Client: The target is a response regulatory domain-containing protein from Chitinophaga: MANTNKVVYVIDDDEIFHFIVKKMFGLQGWDVVVNSFLSAEDAIEDLGSFAELPCLIILDMNMQRMNGWDFIEAYRELKQRTQQDVPIIMCSSSMNIQDMEKVKRTPELMAYITKPLDRSKMKVIEEYL

The starting design is an 86-residue minibinder: HRELTDEEIEQARKVFREEIKNKYGDKYSKIEEEFLIDIFVEIYKLHARKQGLDGSSFDEELGREVFEKYLSVIEMGELLDEDLNN

Predicted starting complex, target first:
Amino acid sequence: MANTNKVVYVIDDDEIFHFIVKKMFGLQGWDVVVNSFLSAEDAIEDLGSFAELPCLIILDMNMQRMNGWDFIEAYRELKQRTQQDVPIIMCSSSMNIQDMEKVKRTPELMAYITKPLDRSKMKVIEEYL
Amino acid sequence: HRELTDEEIEQARKVFREEIKNKYGDKYSKIEEEFLIDIFVEIYKLHARKQGLDGSSFDEELGREVFEKYLSVIEMGELLDEDLNN
Repeated sequence: MANTNKVVYVIDDDEIFHFIVKKMFGLQGWDVVVNSFLSAEDAIEDLGSFAELPCLIILDMNMQRMNGWDFIEAYRELKQRTQQDVPIIMCSSSMNIQDMEKVKRTPELMAYITKPLDRSKMKVIEEYL
Repeated sequence: HRELTDEEIEQARKVFREEIKNKYGDKYSKIEEEFLIDIFVEIYKLHARKQGLDGSSFDEELGREVFEKYLSVIEMGELLDEDLNN
């Protein structure tokens, strides 16, 4: 059988979130490699390299320096150059109405989920694996 | 920075076992309970490091704060139980 060692990027400045995501993915039994980035800057740099692309990006909205919206703008520039089109799921503790409207207008975002992760949100993530 | 000693780990596990029992009683099997305790211990370590506490000893008050802040971890017990069902 073809190996589907799928790579998921998780971009969040909270180490505890990365630990939780890895545990939840492991409990699902998914054959997924999680690449953790504590900053949006590091993730953009990696996506611009010759490394293999992830099948999915899980992106936190609220980060220091370069936030989730800044990541999306930087990623748009990268997409034009590389013609990559990796689906992005936005993940946030809360979202005001202004952010919800912005998500709807942002074609790079396939879905929005809130923290904490639970069974239903894992099903949303699974749709993009 | 340093890791918790075996003694500190045992104190942490005791606190988390008590918290799970106090809040959920006998809802979880022994296997599920030990799994949840392991996760809370790891979250405690990460939380303490984030706050600049190098783990000189287990802080029970911080442990209880971690338990309450990360109650979503209990849902991992639900996921584990579902994996074990045929």

Where do they meet?

Consultant: Binder helices 2 and 3 cover a largely hydrophobic helical patch made of target I16, F19, I20, M24 and L27. Around it, binder R49, K50 and E82 form salt bridges with target E15, D14 and R119, respectively. All structures and outcomes here come from computation, not measurement.

Client: Call the best design so far the parent sequence. Does Y70->E + E75->A + M76->E + L80->A compromise binding relative to it?

Consultant: Yes, predicted binding suffers badly, and no reliable pose emerges. In helix 3 of the parent, Y70 rests on target I16, and M76 on target I20, K23, M24 and L27. Burying charges there is probably costly, though the four edits cannot be separated.

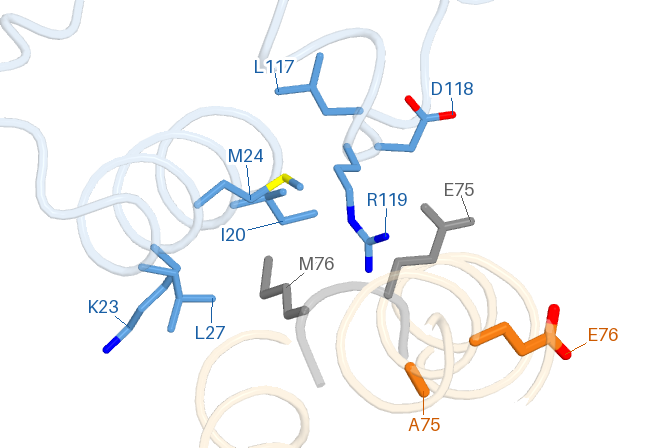
M76->E and E75->A overlaid on the parent's pose near target I20, M24 and D118, with old side chains gray, new ones orange and target residues blue. Only one of the repeated predictions is pictured each time, with dashes for its possible hydrogen bonds; some don't hold up in repeat predictions, and the text doesn't count them.

Client: Is E78->D a gain, a loss or neutral?

Consultant: A large predicted loss, with no dependable pose. Binder E78 only grazes target R119, so the contacts do not explain it.

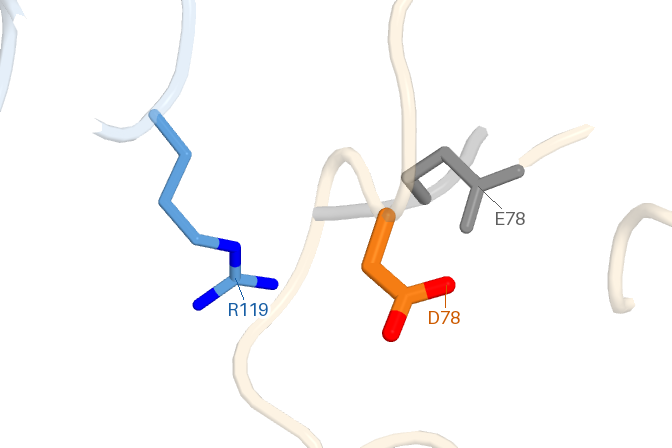
E78->D beside target R119.

Client: Does D83->Q reduce affinity?

Consultant: Yes, predicted affinity decreases. Binder D83 lies at the fringe, hardly reaching target L27. The variant cannot be placed with confidence, leaving the cause unclear.

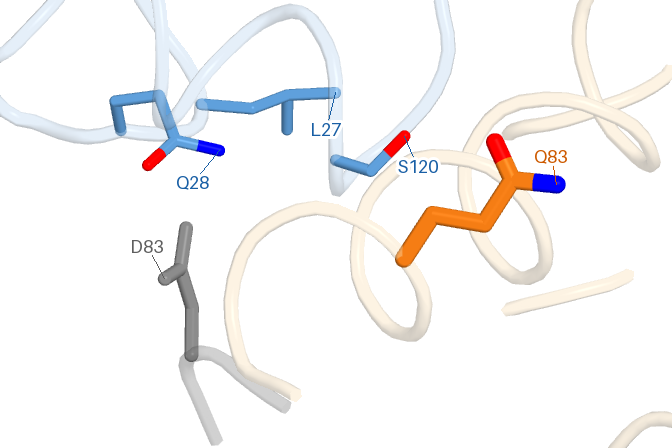
D83->Q overlaid on the parent's pose near target L27 and Q28.

Client: How does I39->V + H47->Q + D81->R + D83->Q fare?

Consultant: It fares better in the prediction and becomes the parent sequence. In helix 2, V39 and Q47 keep the contacts with target F19 and I16, respectively. Binder R81 has no stable partner, while Q83 hydrogen-bonds to the backbone of target L27. No single edit earns the credit, and D83->Q alone is unfavorable.

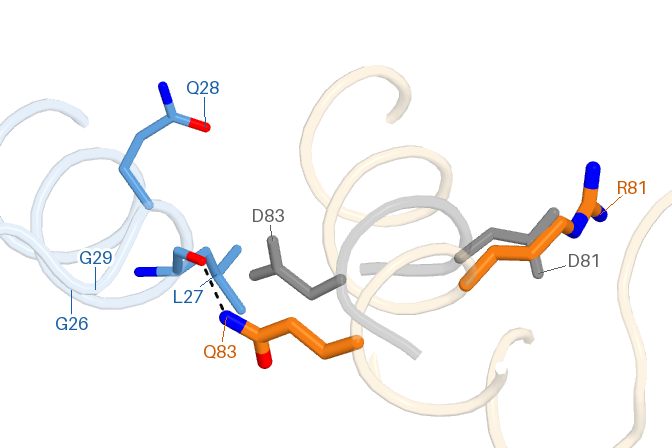
D83->Q and D81->R with target L27 and Q28.

Client: Suppose S72->A is introduced. What happens to binding?

Consultant: Little change is predicted, so the parent stays. Without its hydroxyl, this helix 3 residue trades target loop residue P116 for I20, while binder I43 loses I20. The changes may offset each other.

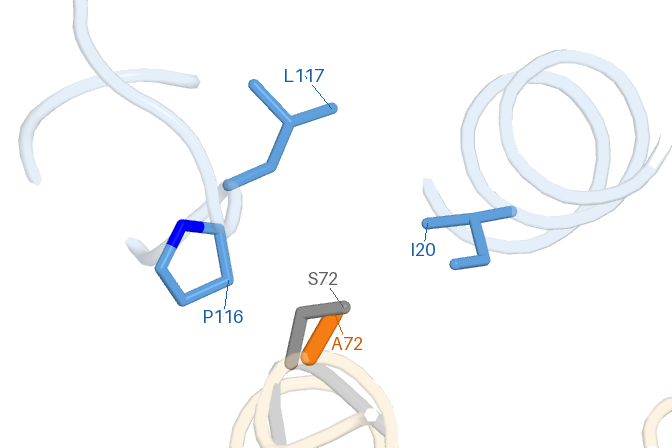
S72->A near target I20 and P116.

Client: Does E75->Q compromise binding?

Consultant: Yes, modelled binding weakens. Both side chains lie against target D118, so removing the charge might look helpful, and binder Y70 even gains a hydrogen bond to target D14. These contacts leave the decline unexplained.

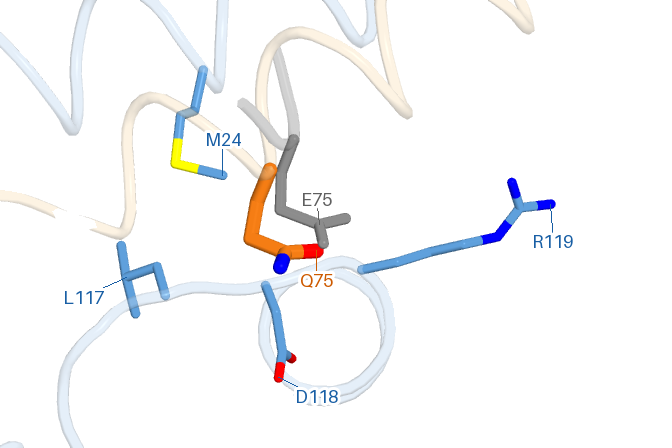
E75->Q near target D118 and R119.

Client: How would you label F35->V + R49->V + Y70->S + M76->E?

Consultant: A large predicted loss, without a credible pose. The edits shrink the aromatics covering target L27, I16 and I20, remove the partner of target E15, and again put charge at binder position 76. Lost hydrophobic coverage is a plausible cause.

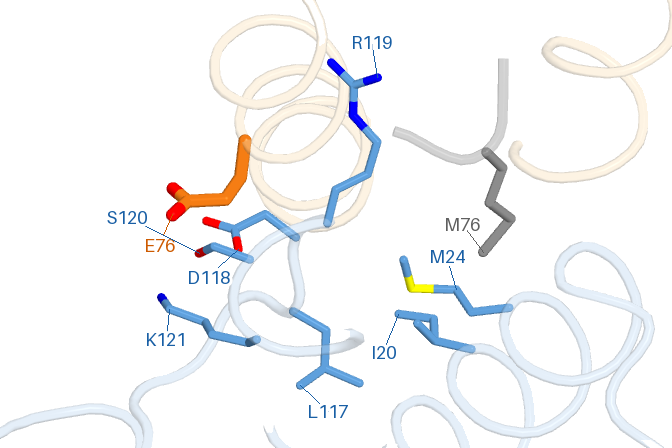
M76->E overlaid on the parent's pose near target I20 and M24.

Client: Does E82->Q lower affinity?

Consultant: No, predicted affinity holds steady, and the parent is kept. The salt bridge to target R119 gives way to a glancing contact, suggesting that this charge pair adds little.

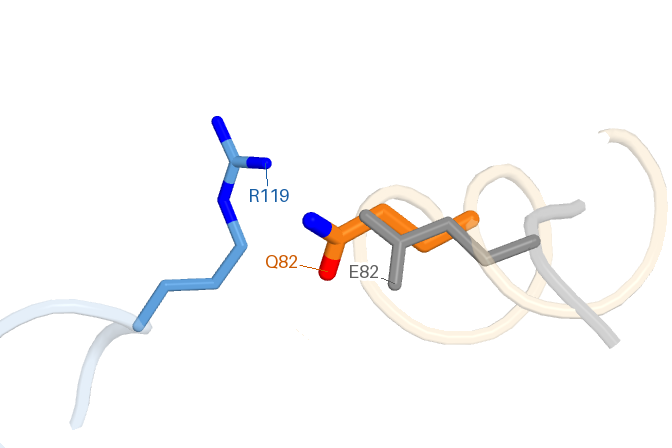
E82->Q beside target R119.

Client: How does E78->F compare with the parent sequence?

Consultant: It fares about equally in the model and is not adopted. The ring leans on target R119, where glutamate has no lasting contact, while binder Q83 loses its hydrogen bond to target L27.

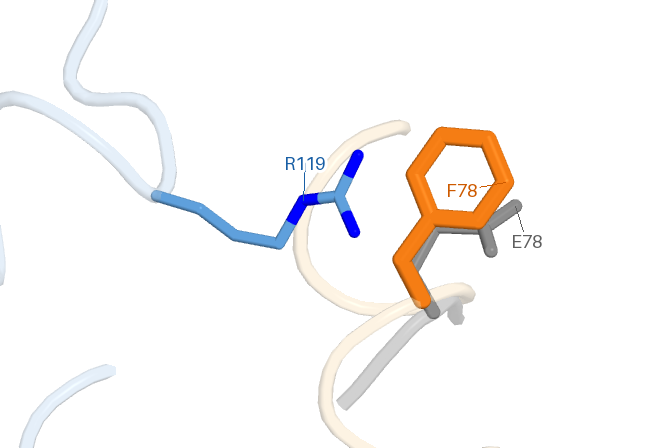
E78->F beside target R119.

Client: What would happen with E42->V + L46->D + S72->A + E78->G?

Consultant: Binding is expected to weaken sharply, and the pose becomes uncertain. Binder L46 covers target I16 and F19, a poor setting for aspartate's charge. That may contribute, but so may the other edits, including the one at binder E42, which also meets F19.

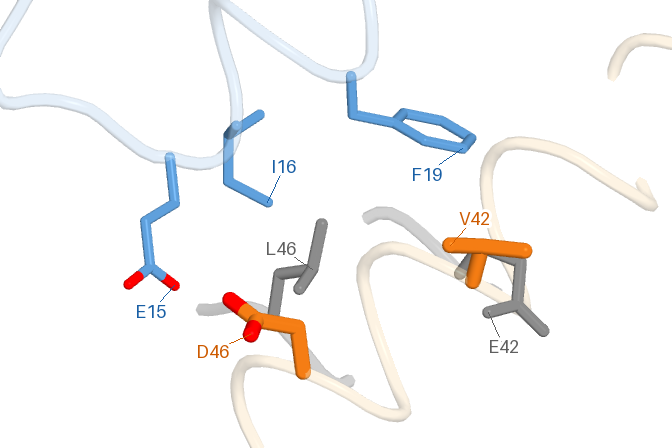
L46->D and E42->V near target I16 and F19.

Client: Does Q83->A compromise binding?

Consultant: No, it is a large predicted improvement, and this becomes the parent sequence. Alanine gives up the backbone hydrogen bond and only brushes target L27, and binder R49 loses its bridge to target E15. A small side chain may let helix 3 settle more comfortably, though the contacts alone do not show why.

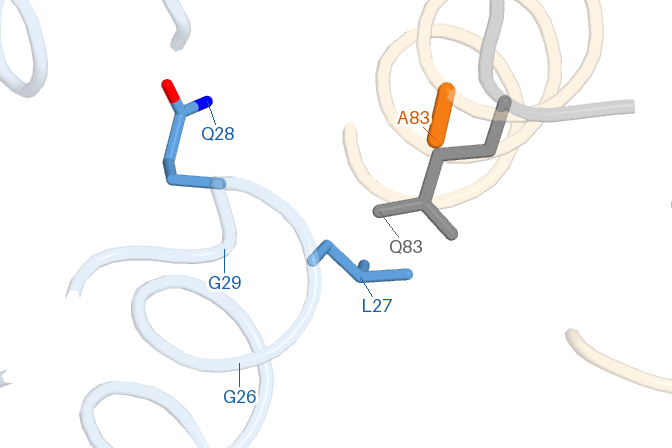
Q83->A near target L27 and Q28.

Client: On this parent, is S72->A a gain, a loss or neutral?

Consultant: A large computed loss. Again the residue moves from target P116 to I20, and binder I43 loses I20. This time binder K50 also loses its salt bridge to target D14, which may matter more with the R49 bridge already gone.

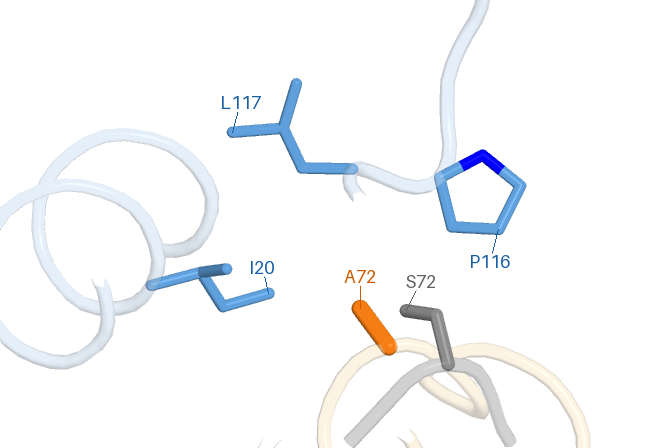
S72->A with target I20, P116 and L117.

Client: Does E78->D reduce affinity in this background?

Consultant: No, predicted affinity increases, and the edit is carried forward. The shorter side chain draws back from target R119, and binder E75 now lies against that arginine. Aspartate may be making room, but its poor showing in the starting design says the benefit depends on context.

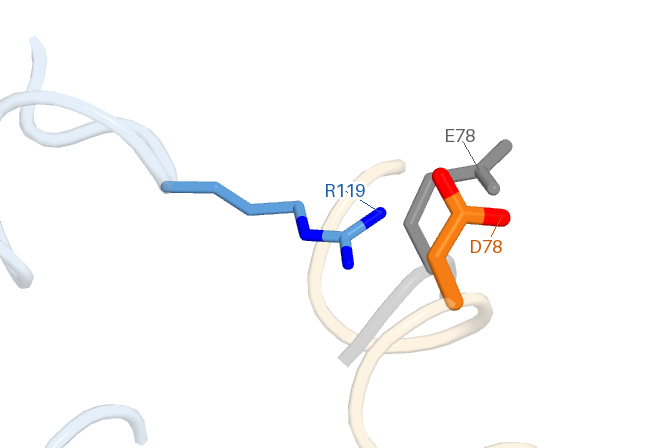
E78->D with target R119.

Client: How does A83->T fare?

Consultant: Far worse, by prediction. Threonine restores the hydrogen bond to the target L27 backbone, but binder E75 loses both its packing and its hydrogen bond with target R119. As with glutamine, a larger polar residue here seems to cost more than its bond returns.

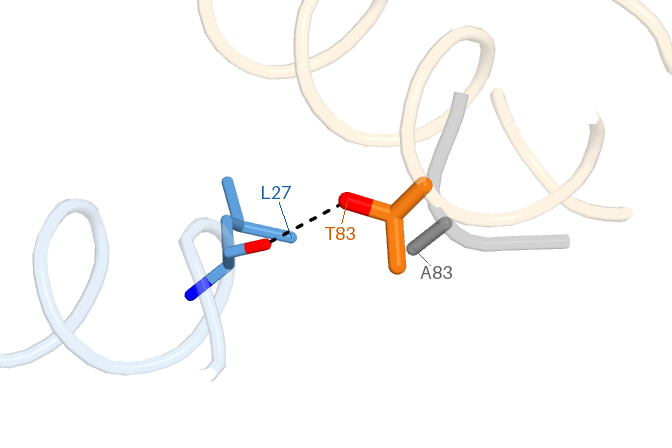
A83->T beside target L27.

Client: Suppose the binder carries F35->E. What then?

Consultant: Computed binding weakens greatly. This helix 2 ring covers target L27, whereas glutamate pairs with target K23 instead, and binder E75 stops packing against target R119. A salt bridge apparently cannot replace that hydrophobic contact.

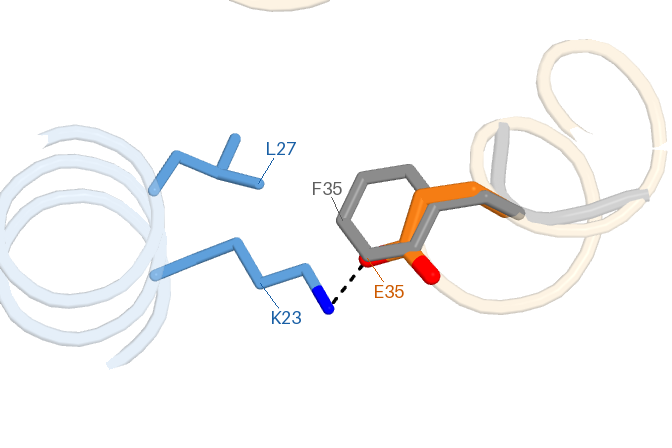
F35->E near target K23 and L27.

Client: Does I43->L + Y70->F + E75->Y + M76->L compromise binding?

Consultant: Yes, predicted binding is weaker, and the binder shifts. Its Y75 makes a backbone hydrogen bond with target L117, and its K69 bridges to target D14. However, binder L76 scarcely reaches target M24, and binder V39 and L46 leave target F19. The new contacts seem not to repay the lost central packing.

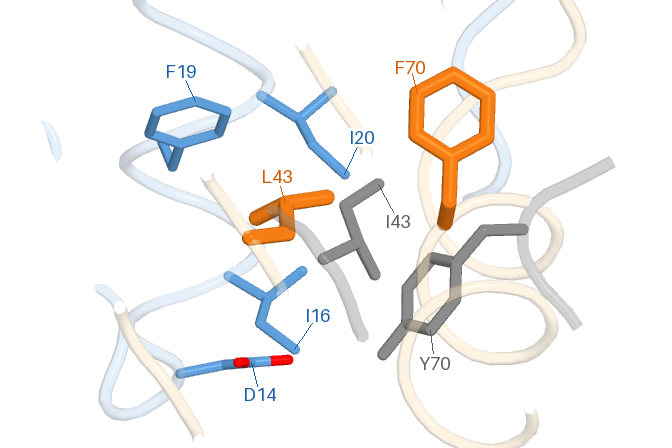
I43->L and Y70->F near target I16, F19 and I20.

Client: Which label fits Y70->Q + M76->Q + D78->Y + L80->M?

Consultant: A large predicted loss, in a different pose. Binder Q70 and M80 have no steady partners, Q76 just skims target P116, and Y78 takes over target M24 and L27. Polar residues at 70 and 76 probably undermine the original fit, though neither edit is isolated.

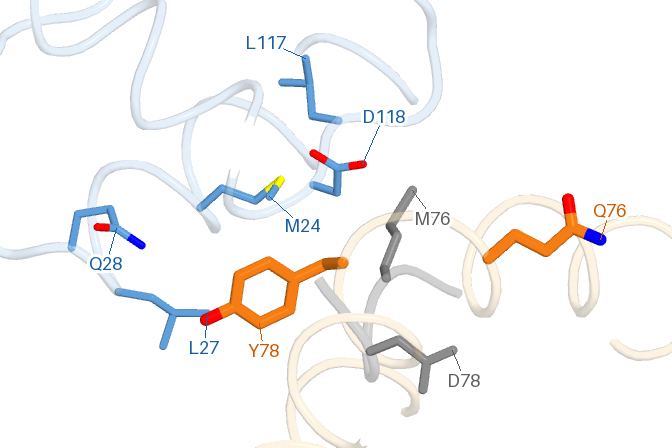
M76->Q and D78->Y near target M24 and L27, with the old binder overlaid on the new pose.

Client: Does L46->H reduce affinity?

Consultant: Yes, modelled affinity drops steeply. Histidine keeps target I16 and hydrogen-bonds to target E15, but lets go of F19. Binder K50 and E75 also lose their links to target D14 and R119. As the aspartate variant hints, this position seems to need a nonpolar side chain.

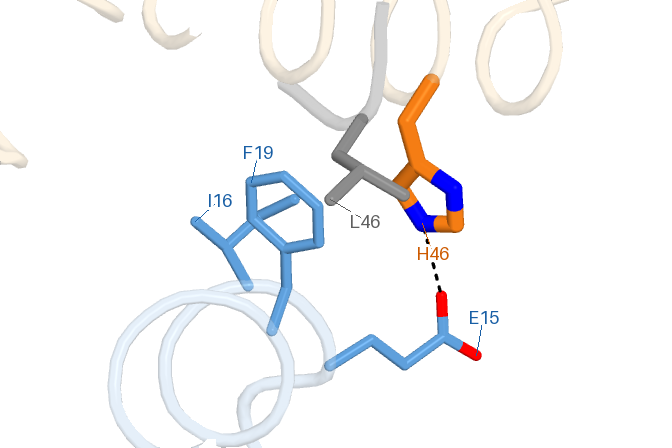
L46->H near target E15, I16 and F19.

Client: What would E42->R do to binding?

Consultant: Very little, the prediction suggests, so the parent stands. Both residues rest against target F19, probably through their carbon stems, which would explain why reversing the charge is tolerated.

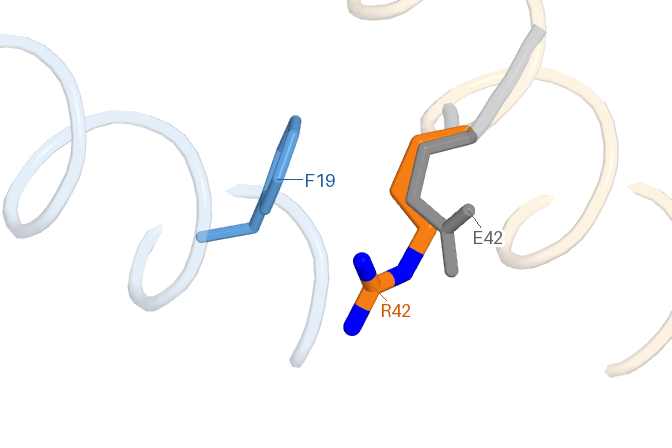
E42->R beside target F19.

Client: Which design comes out best overall?

Consultant: The one carrying I39->V + H47->Q + E78->D + D81->R + D83->A relative to the start. It ranks far above the starting design, with a confidently predicted interface: HRELTDEEIEQARKVFREEIKNKYGDKYSKIEEEFLIDVFVEIYKLQARKQGLDGSSFDEELGREVFEKYLSVIEMGDLLREALNN

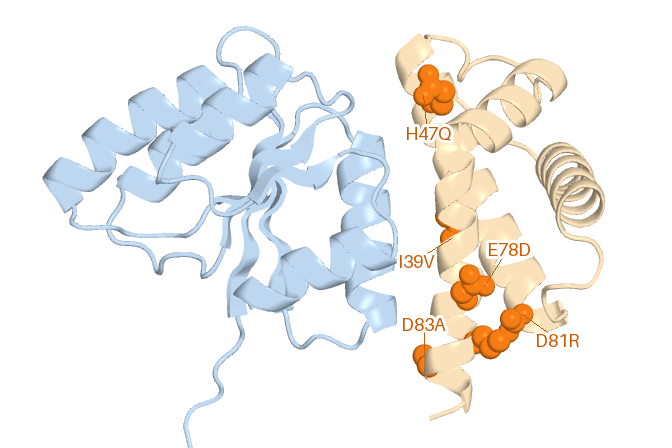
The final complex, with the target pale blue, the binder pale orange and side chains that differ from the start as orange spheres.

Client: What does this target want from a binder?

Consultant: The predictions favor broad hydrophobic coverage of its helical patch. From binder helix 2, that means aromatic F35 on target L27, and aliphatic V39, I43 and L46 across target I16, F19 and I20. From helix 3, Y70 covers target I16 and I20, flexible M76 reaches from I20 to L27, and binder L79 and L80 add to the cover on L27.

At the edges, they favor serine at binder 72 by target P116, a small alanine at 83, and glutamate at 75 by target R119, with the bridge from binder K50 to target D14 intact. Aspartate at 78 helps only in the later background, while binder positions 42 and 82 tolerate the charge changes tried.

They argue against charged or polar replacements at binder 35 and 46, and probably at 70 and 76, where the evidence comes only from combined edits. They also discourage trading hydrophobic packing for an extra hydrogen bond or salt bridge.